The target was an MmcQ/YjbR family DNA-binding protein from Microbacteriaceae: MEHPLLFEPGDELVARVRARSLHLPEAVEILTHGRPAFKAGEKGRVFALVGAMMDRSDSVVFKPDPAEDPALRQDARVFIPKYWGASGWLGIDIDRAWPDDADQWTEIGELIETSYRQVALRRQLAVLDAVM

The starting design was a 69-residue minibinder: MRMTIEEFFEELERLAEESDDWEEPFDIFFNRYLEHRKESGDDDYEEPDEFASTMAYRFDVMRWRKKNQ

Predicted structure:
């Protein structure tokens, strides 16, 4: 790694994204290029990445439901990450006032689950739907 | 895409260092990858999101280095 780490161990923003990611079936956390990411299984696809870029580290990269994409693109917090956008991925800025913004974390959790649904295997989705 | 992933990025970074606009080779190479994947339909190619992740990372690191020289 030829750049500084984006997050210290125990970062509160990362911890909140982790909590909303790791409850999903077979979800695992990895470091990809020094950034926390969550995959739908050890050989699965990434569904959430924390820290879109060094200058925009308080963010999550996710793949939206195509039906929600137009509305999301009009949200001031949402941006198109370089290169990721060509495959339909978006980024969302996270406000670190998280202790006082439960609505933000509910929204982030919903975006993460939706992203999981875009990349997960049918068997993983069946498990998710069964546990409600 | 007949190069290894490492050879691909080595060439990309070399071209970027030689260019007046270092960002342009990144965009050109990414667009070539997208065009090639559409034409091939081959499952042996790296998934677009994984490739995009590596492209974005390499771009971000080079931008950081340019700012900190």
């Amino acid at each position: 790694m030829e750049h500084p780490l984006l997050f210290e161990p125990g970062d509160e923003l990362v911890a909140r994204v982790r909590a909303r990611s790791l409850h999903l079936p077979e979800a695992v956390e990895i470091l990809t290029h020094g950034r926390p990411a969550f995959k739908a299984g050890e050989k699965g696809r990434v569904f959430a990445l924390v820290g879109a870029m060094m200058d925009r580290s308080d963010s999550v990269v996710f793949k939206p439901d195509p039906a929600e994409d137009p509305a999301l693109r009009q949200d001031a917090r949402v941006f198109i990450p370089k290169y990721w956008g060509a495959s339909g991925w978006l980024g969302i800025d996270i406000d670190r006032a998280w202790p006082d913004d439960a609505d933000q974390w509910t929204e982030i959790g919903e975006l993460i689950e939706t992203s999981y649904r875009q990349v997960a295997l049918r068997r993983q989705l069946a498990v998710l739907d069964a546990v409600m | 895409m007949r190069m290894t992933i490492e050879e691909f990025f080595e060439e990309l970074e070399r071209l970027a260092e030689e260019s007046d606009d270092w960002e342009e080779p990144f965009d050109i190479f990414f667009n070539r990858y997208l065009e090639h994947r559409k034409e091939s339909g081959d499952d042996d190619y790296e998934e677009p999101d994984e490739f995009a992740s590596t492209m974005a990372y390499r771009f971000d690191v080079m931008r950081w280095r340019k700012k900190n020289q």

All structures and binding effects described here were computed rather than measured, and may be mistaken.

The site combined an aromatic patch, target Y83 and W84, with the methionines M53 and M54 and several charged groups. From binder helix 2, F30 rested against target Y83 and A86, while D27 paired with target K82. Helix 3 supplied the rest: binder A52, M55 and F59 gathered around target Y83, S53 touched target W84, Y57 lay against target H3 and H33, and W64 met target M54. Binder D49, D60 and K67 formed salt bridges with target R45, R35 and D55, respectively.

Each variant was made from, and compared with, the parent sequence, meaning the best design up to that point. All substitutions were in the binder.

## Variant 1: positions 26 and 57

F26→Y/Y57→Q was predicted to be neutral, and the parent sequence was retained. Either ring at position 26 only grazed target Y83. Glutamine at 57 gave up the packing on target H3 but kept target H33 and donated or accepted a hydrogen bond at target T32, which may have been a roughly even exchange.

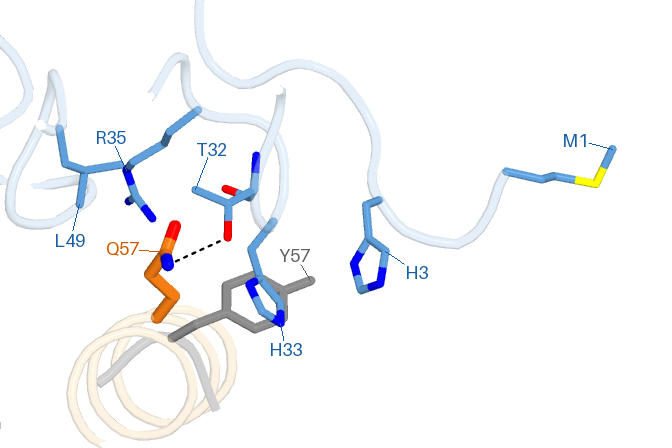
Y57→Q near target H3, T32 and H33, with the old side chain gray, the new one orange and target residues blue. In every panel, a dashed line is a polar contact in that particular model; the description keeps to bonds found in a majority of the models.

## Variant 2: positions 56 and 57

A56→G/Y57→R underperformed in silico. Arginine hydrogen-bonded to target T32 and nearby backbone, but brought its positive charge close to target R35. The pose shifted, and binder F30 and M55 came away from target Y83. Charge repulsion and the poor helix-forming tendency of glycine were both plausible causes.

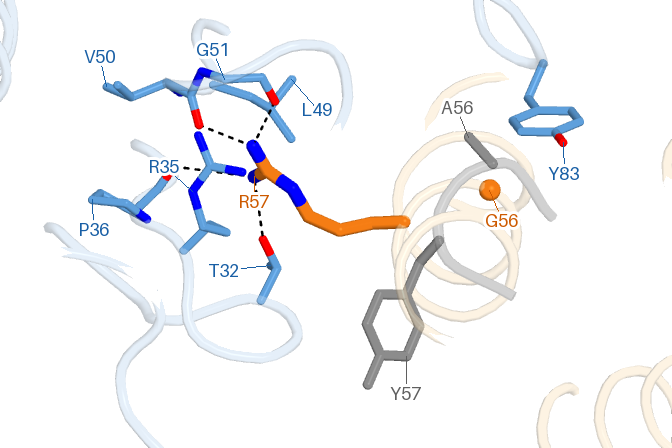
A56→G and Y57→R with target T32, R35, L49 and Y83.

## Variant 3: position 60

D60→E was expected to reduce affinity. Glutamate preserved the salt bridge to target R35 and the contacts with target M53 and M54. Farther along the helix, however, binder W64 left target M54 and binder K67 lost target D55. Accommodating an extra methylene group may have displaced the end of the helix, even with the charge unchanged.

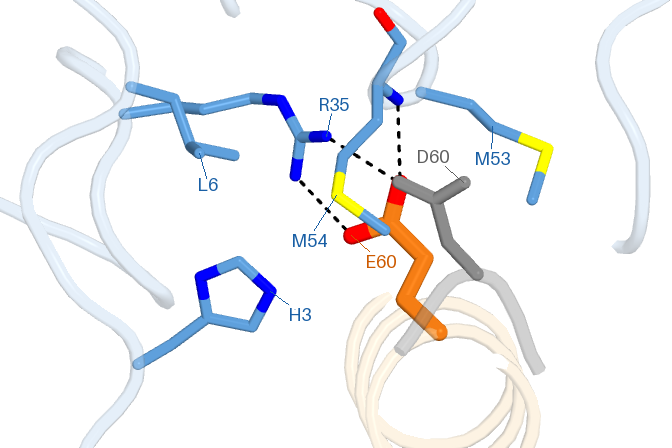
D60→E beside target R35, M53 and M54.

## Variant 4: positions 26, 30, 53 and 55

F26→N/F30→R/S53→A/M55→K came out far behind in the prediction. The binder could not be placed reliably, so its new contacts were unknown. In the parent sequence, F30 and M55 had both packed against target Y83. Replacing them with charged residues probably disrupted that nonpolar contact, although no single substitution could be blamed.

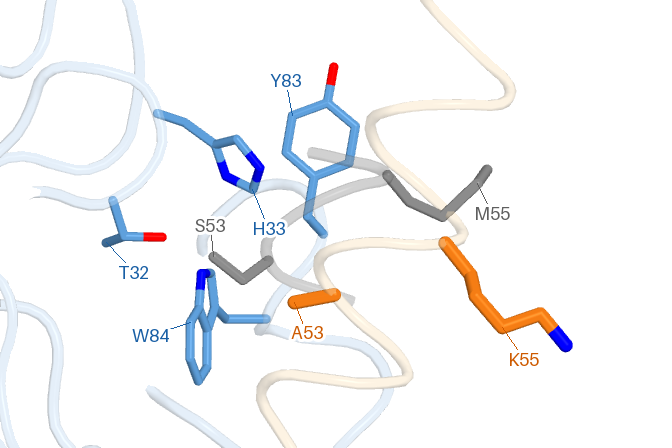
S53→A and M55→K with target T32, H33, Y83 and W84.

## Variant 5: positions 48 and 53

P48→L/S53→N was predicted to be beneficial. Leucine packed against target S87, which proline had only brushed. Asparagine kept serine's contact with target W84 and reached far enough to hydrogen-bond to target T32. Either new contact could have helped, as could removing a proline from the helix. Both substitutions entered the parent sequence.

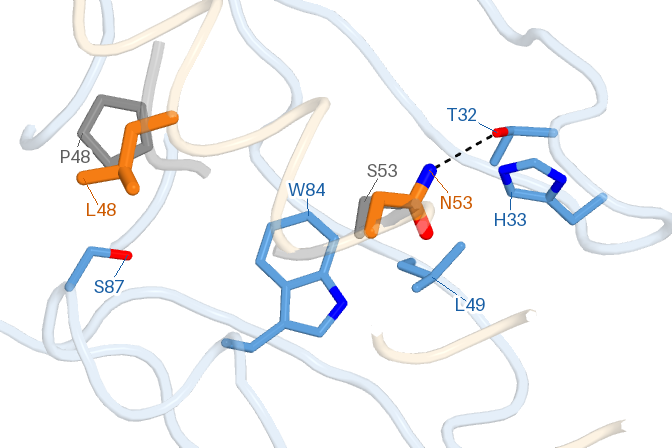
P48→L and S53→N with target T32, W84 and S87.

## Variant 6: position 30

F30→V was predicted to be strongly deleterious. Valine still touched target Y83 but no longer reached target A86, and the distant salt bridge from binder K67 to target D55 disappeared. New packing of binder F26 on target Y83 did not compensate. A short, branched side chain apparently could not cover the surface spanned by the phenyl ring.

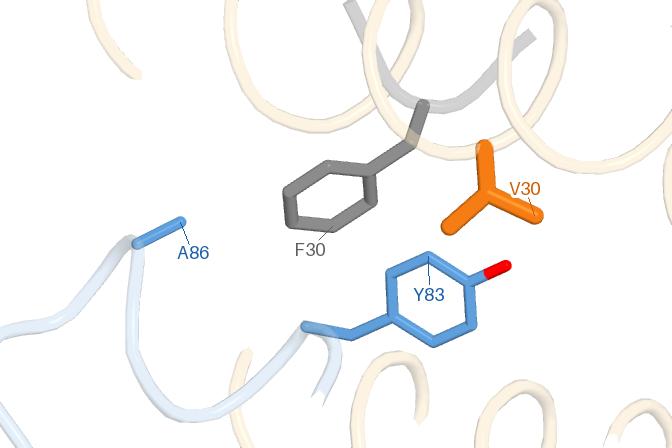
F30→V beside target Y83 and A86.

## Variant 7: positions 26, 57, 63 and 67

F26→Y/Y57→D/R63→L/K67→A came out behind in the prediction. Aspartate at 57 hydrogen-bonded to target H33 but lost the tyrosine's contacts with target H3, while alanine at 67 could not pair with target D55. Positions 26 and 63 remained at the fringe of the interface, making the losses at 57 and 67 the likelier explanation.

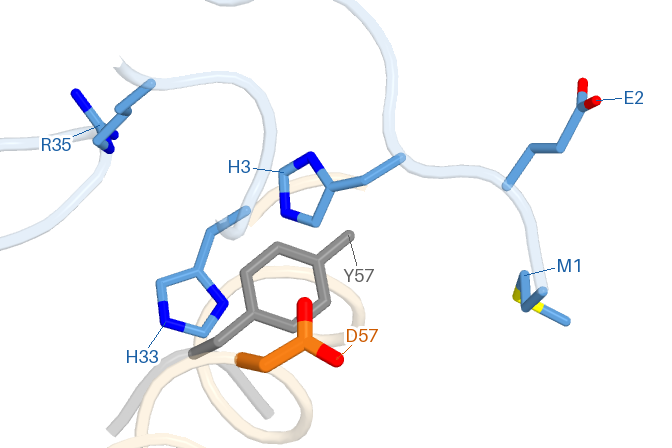
Y57→D near target H3, H33 and R35.

## Variant 8: position 45

Y45→E was expected to enhance affinity. Tyrosine had simply leaned on target R45, whereas glutamate formed salt bridges with target R45 and K63. Charge complementarity at this basic edge appeared to outweigh the loss of binder D27's hydrogen bond to target Y83 and of binder D49's packing on target W84. E45 was carried forward.

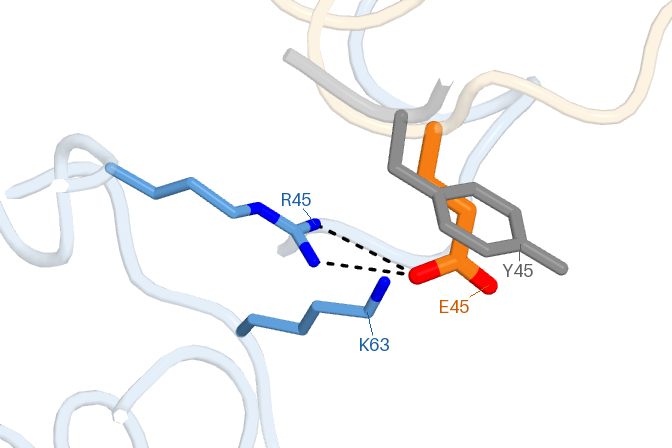
Y45→E with target R45 and K63.

## Variant 9: positions 46, 48, 56 and 67

E46→Q/L48→M/A56→Q/K67→R outperformed the parent sequence in silico. Where alanine at 56 had made little contact, glutamine hydrogen-bonded to target R35 and the backbone of target A52, and packed against target M53 and Y83. Binder Q46 stayed on target R45 and added hydrogen bonds to the backbone of target K43 and G44. Binder M48 and R67 kept their predecessors' partners, target S87 and D55.

The new amide contacts plausibly offset a lost salt bridge between binder D27 and target K82, though their contributions were not isolated. All four substitutions were carried forward.

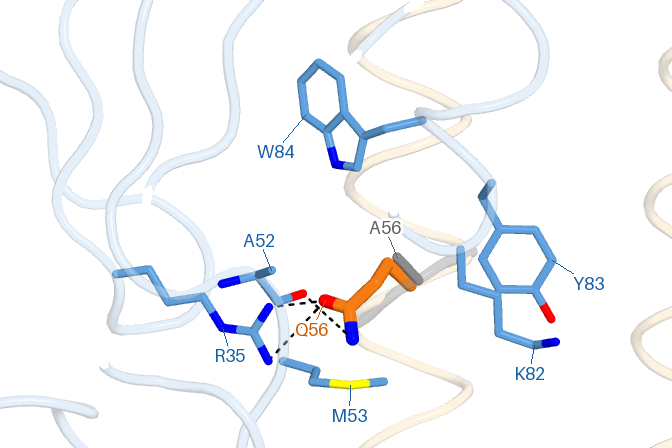
A56→Q among target R35, A52, M53 and Y83.

## Variant 10: positions 30, 53, 56 and 59

F30→I/N53→E/Q56→M/F59→Y was expected to reduce affinity sharply. Isoleucine at 30 lost target A86, as valine had, and methionine at 56 could not reproduce the glutamine's hydrogen bonds. Binder E53 and Y59 both touched more of the target than before, but broader contact need not be favorable: E53 placed a charge against the nonpolar target residues L49 and W84, possibly at a desolvation cost.

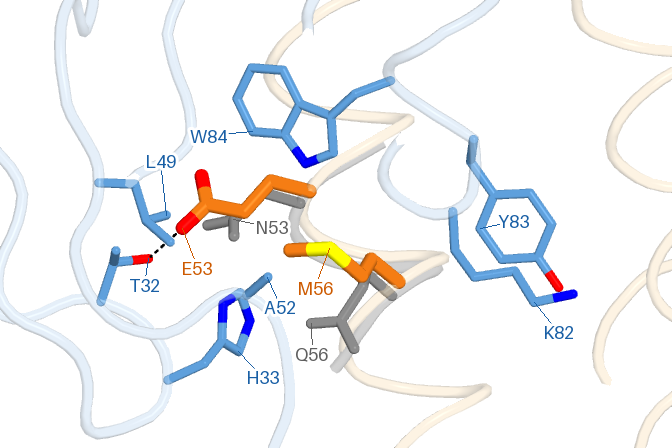
N53→E and Q56→M with target T32, L49, A52 and W84.

## Variant 11: positions 45, 55, 61 and 63

In silico, E45→F/M55→F/V61→A/R63→M underperformed by a wide margin. Binder R63 had paired with target D55 in the current parent sequence, and E45 with target R45; both salt bridges gave way to simple packing. Binder F55 stayed on target Y83, A61 made no lasting contact, and Q56 lost its hydrogen bonds. The added nonpolar surface seemed a poor replacement for these polar interactions.

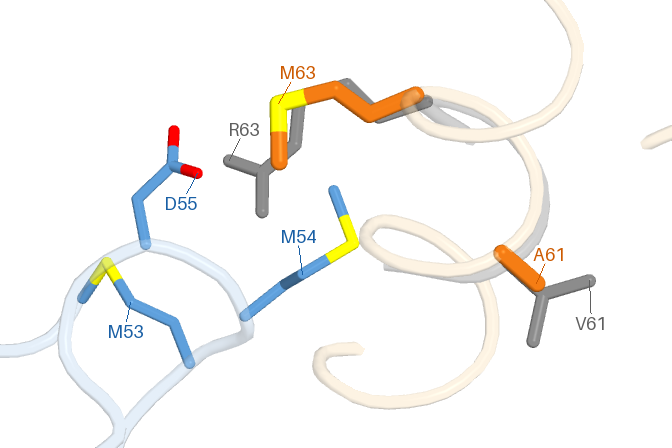
V61→A and R63→M near target M53, M54 and D55.

## Variant 12: positions 30 and 56

F30→Y/Q56→F was predicted to be deleterious. Tyrosine at 30 hydrogen-bonded to the backbone of target Y83 but lost target A86. Phenylalanine at 56 packed broadly, from target A52 and M53 to target P81 through W84, yet offered nothing to the polar groups that glutamine had satisfied. Either loss could have accounted for the result.

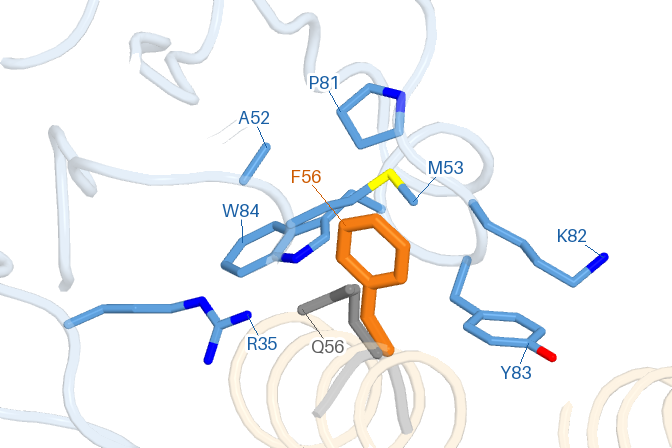
Q56→F among target R35, A52, M53 and P81 through W84.

## Variant 13: positions 30 and 45

With F30→V/E45→Q, the binder came out behind in the prediction. Valine again fell short of target A86. Glutamine at 45 kept a hydrogen bond to target R45 but lacked the charge for a salt bridge, and binder D60 lost its pairing with target R35. Renewed contacts from binder D27 to target K82 and Y83 were apparently not enough in return.

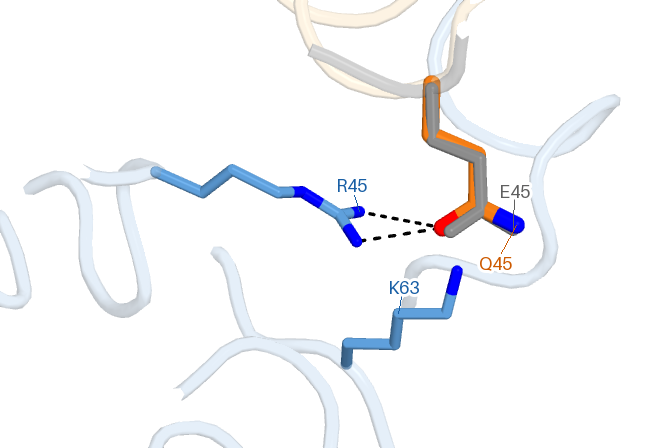
E45→Q with target R45 and K63.

## Variant 14: positions 52 and 60

A large reduction in affinity was expected for A52→K/D60→E. Lysine kept alanine's contacts with target Y83 and W84 and hydrogen-bonded to target S87, but its bulk may have crowded the interface, since binder M48 came off that serine. Glutamate at 60 this time lost the salt bridge to target R35 and sat near the like charge of target D55.

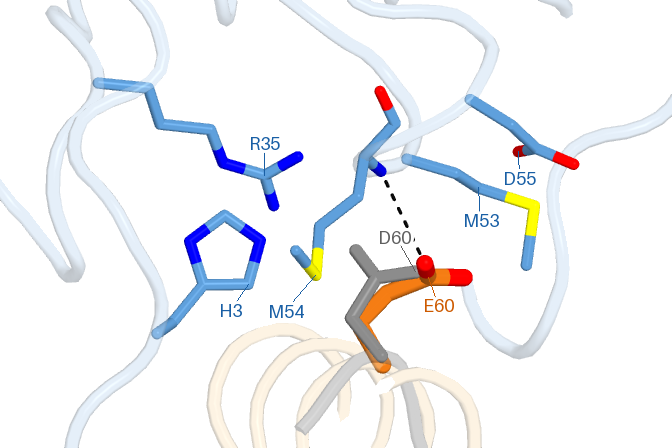
D60→E near target R35, M53, M54 and D55.

## Variant 15: positions 55 and 63

M55→V/R63→I markedly underperformed in silico. Valine still met target Y83, while isoleucine exchanged the salt bridge with target D55 for packing on target M54. Binder Q46, M48 and A52 also lost contacts. Both new residues were β-branched, a shape that helices tend to disfavor, so a disturbed helix 3 may have compounded the lost charge pair.

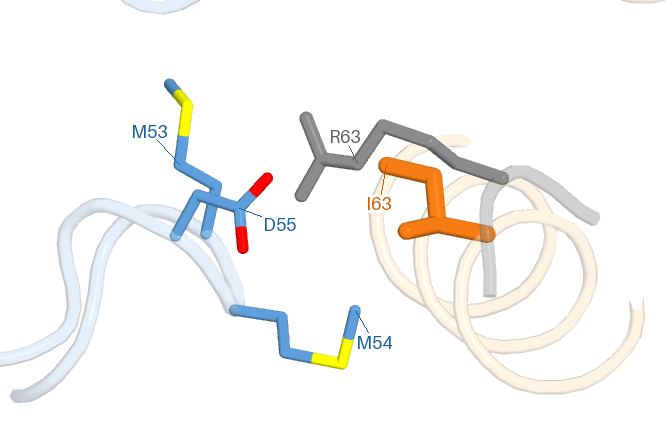
R63→I beside target M53, M54 and D55.

## Variant 16: positions 56 and 57

The prediction placed Q56→Y/Y57→S behind the parent sequence. Like phenylalanine before it, tyrosine at 56 packed widely without the hydrogen bonds to target R35 and A52. Serine at 57 made its own bond to target R35 but no longer reached target H3. The result again suggested that bulk at 56 could not replace the amide, although the change at 57 may have shared the cost.

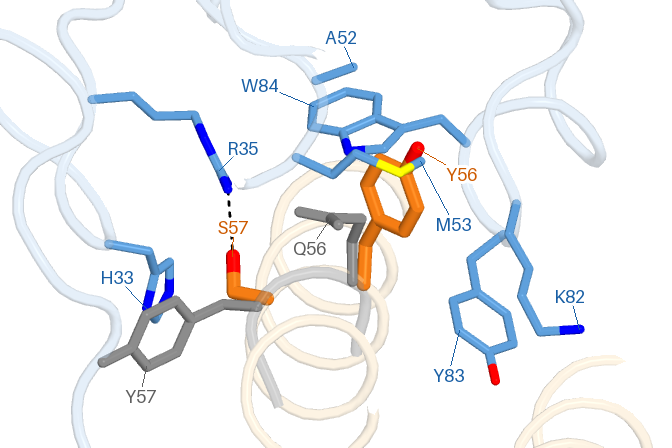
Q56→Y and Y57→S with target H33, R35, A52 and Y83.

## Variant 17: positions 45 and 56

E45→Q/Q56→M was predicted to be deleterious. Binder Q45 rested on target R45 without a salt bridge, and M56 packed on target A52, M53 and W84 without hydrogen bonds. Because each new side chain was about the size of the old, lost polar interactions were a more likely cause than crowding.

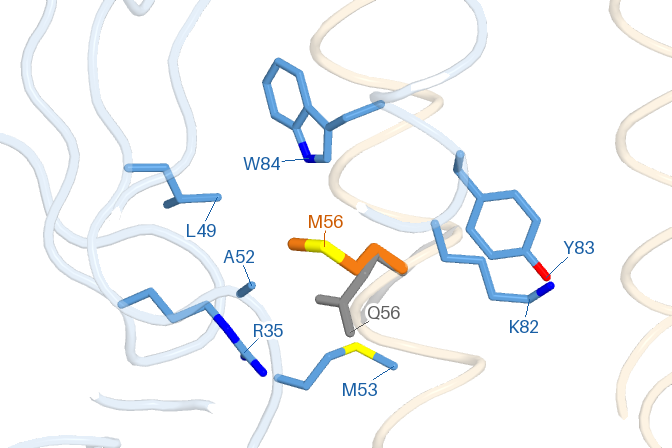
Q56→M among target R35, A52, M53 and W84.

## Variant 18: positions 26 and 61

F26→Y/V61→L was expected to reduce affinity. Position 26 still scarcely met target Y83, while leucine at 61 reached target M1 in place of valine's glancing contact with target M54. Binder Q56 shifted its packing from target M53 to W84. These modest changes did not clearly explain the outcome.

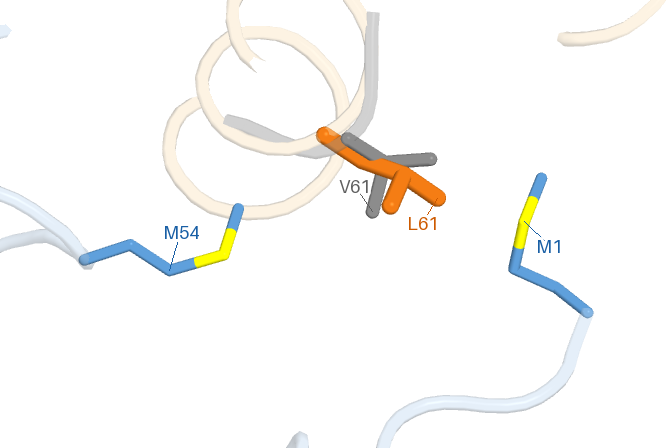
V61→L with target M1 and M54.

## The final design

Variant 9 was the best design overall and came out far ahead of the start in the prediction, with a confidently modelled interface. It carried Y45→E/E46→Q/P48→M/S53→N/A56→Q/K67→R.

Its sequence was: MRMTIEEFFEELERLAEESDDWEEPFDIFFNRYLEHRKESGDDDEQEMDEFANTMQYRFDVMRWRKRNQ

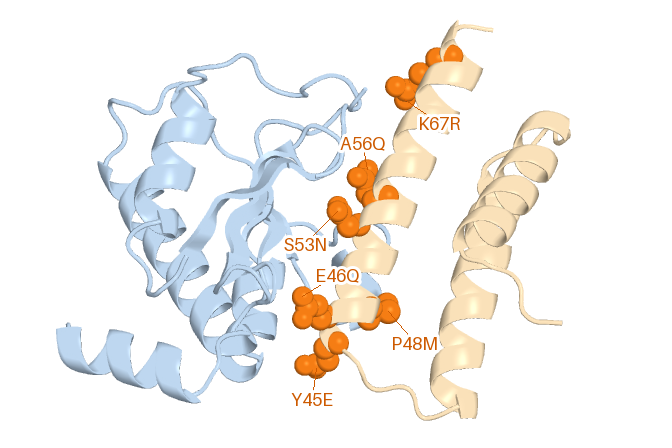
The final complex, with the target pale blue, the binder pale orange and side chains that differ from the start as orange spheres.

The predictions favored a nonpolar cluster around target Y83, built from binder F30, A52, M55 and F59. The evidence was clearest for phenylalanine at 30, the only residue tried there that was seen to reach target A86 as well. Nearby, binder M48 covered target S87, and Y57 engaged target H3 and H33, although glutamine appeared tolerable at 57.

Around that cluster, the predictions favored matched charges: binder E45 and D49 facing target R45, D60 facing target R35, and R63 and R67 facing target D55. Amides at binder positions 46, 53 and 56 supplied hydrogen bonds to the target's backbone, T32 and R35, though each arrived alongside other substitutions.

The clearest changes to avoid, on these predictions, were shrinking binder F30 to valine and lengthening D60 to glutamate. Combined substitutions also argued against removing the charges at 45, 63 or 67, placing arginine at 57 beside target R35, or trading the hydrogen bonds of binder Q56 for hydrophobic bulk.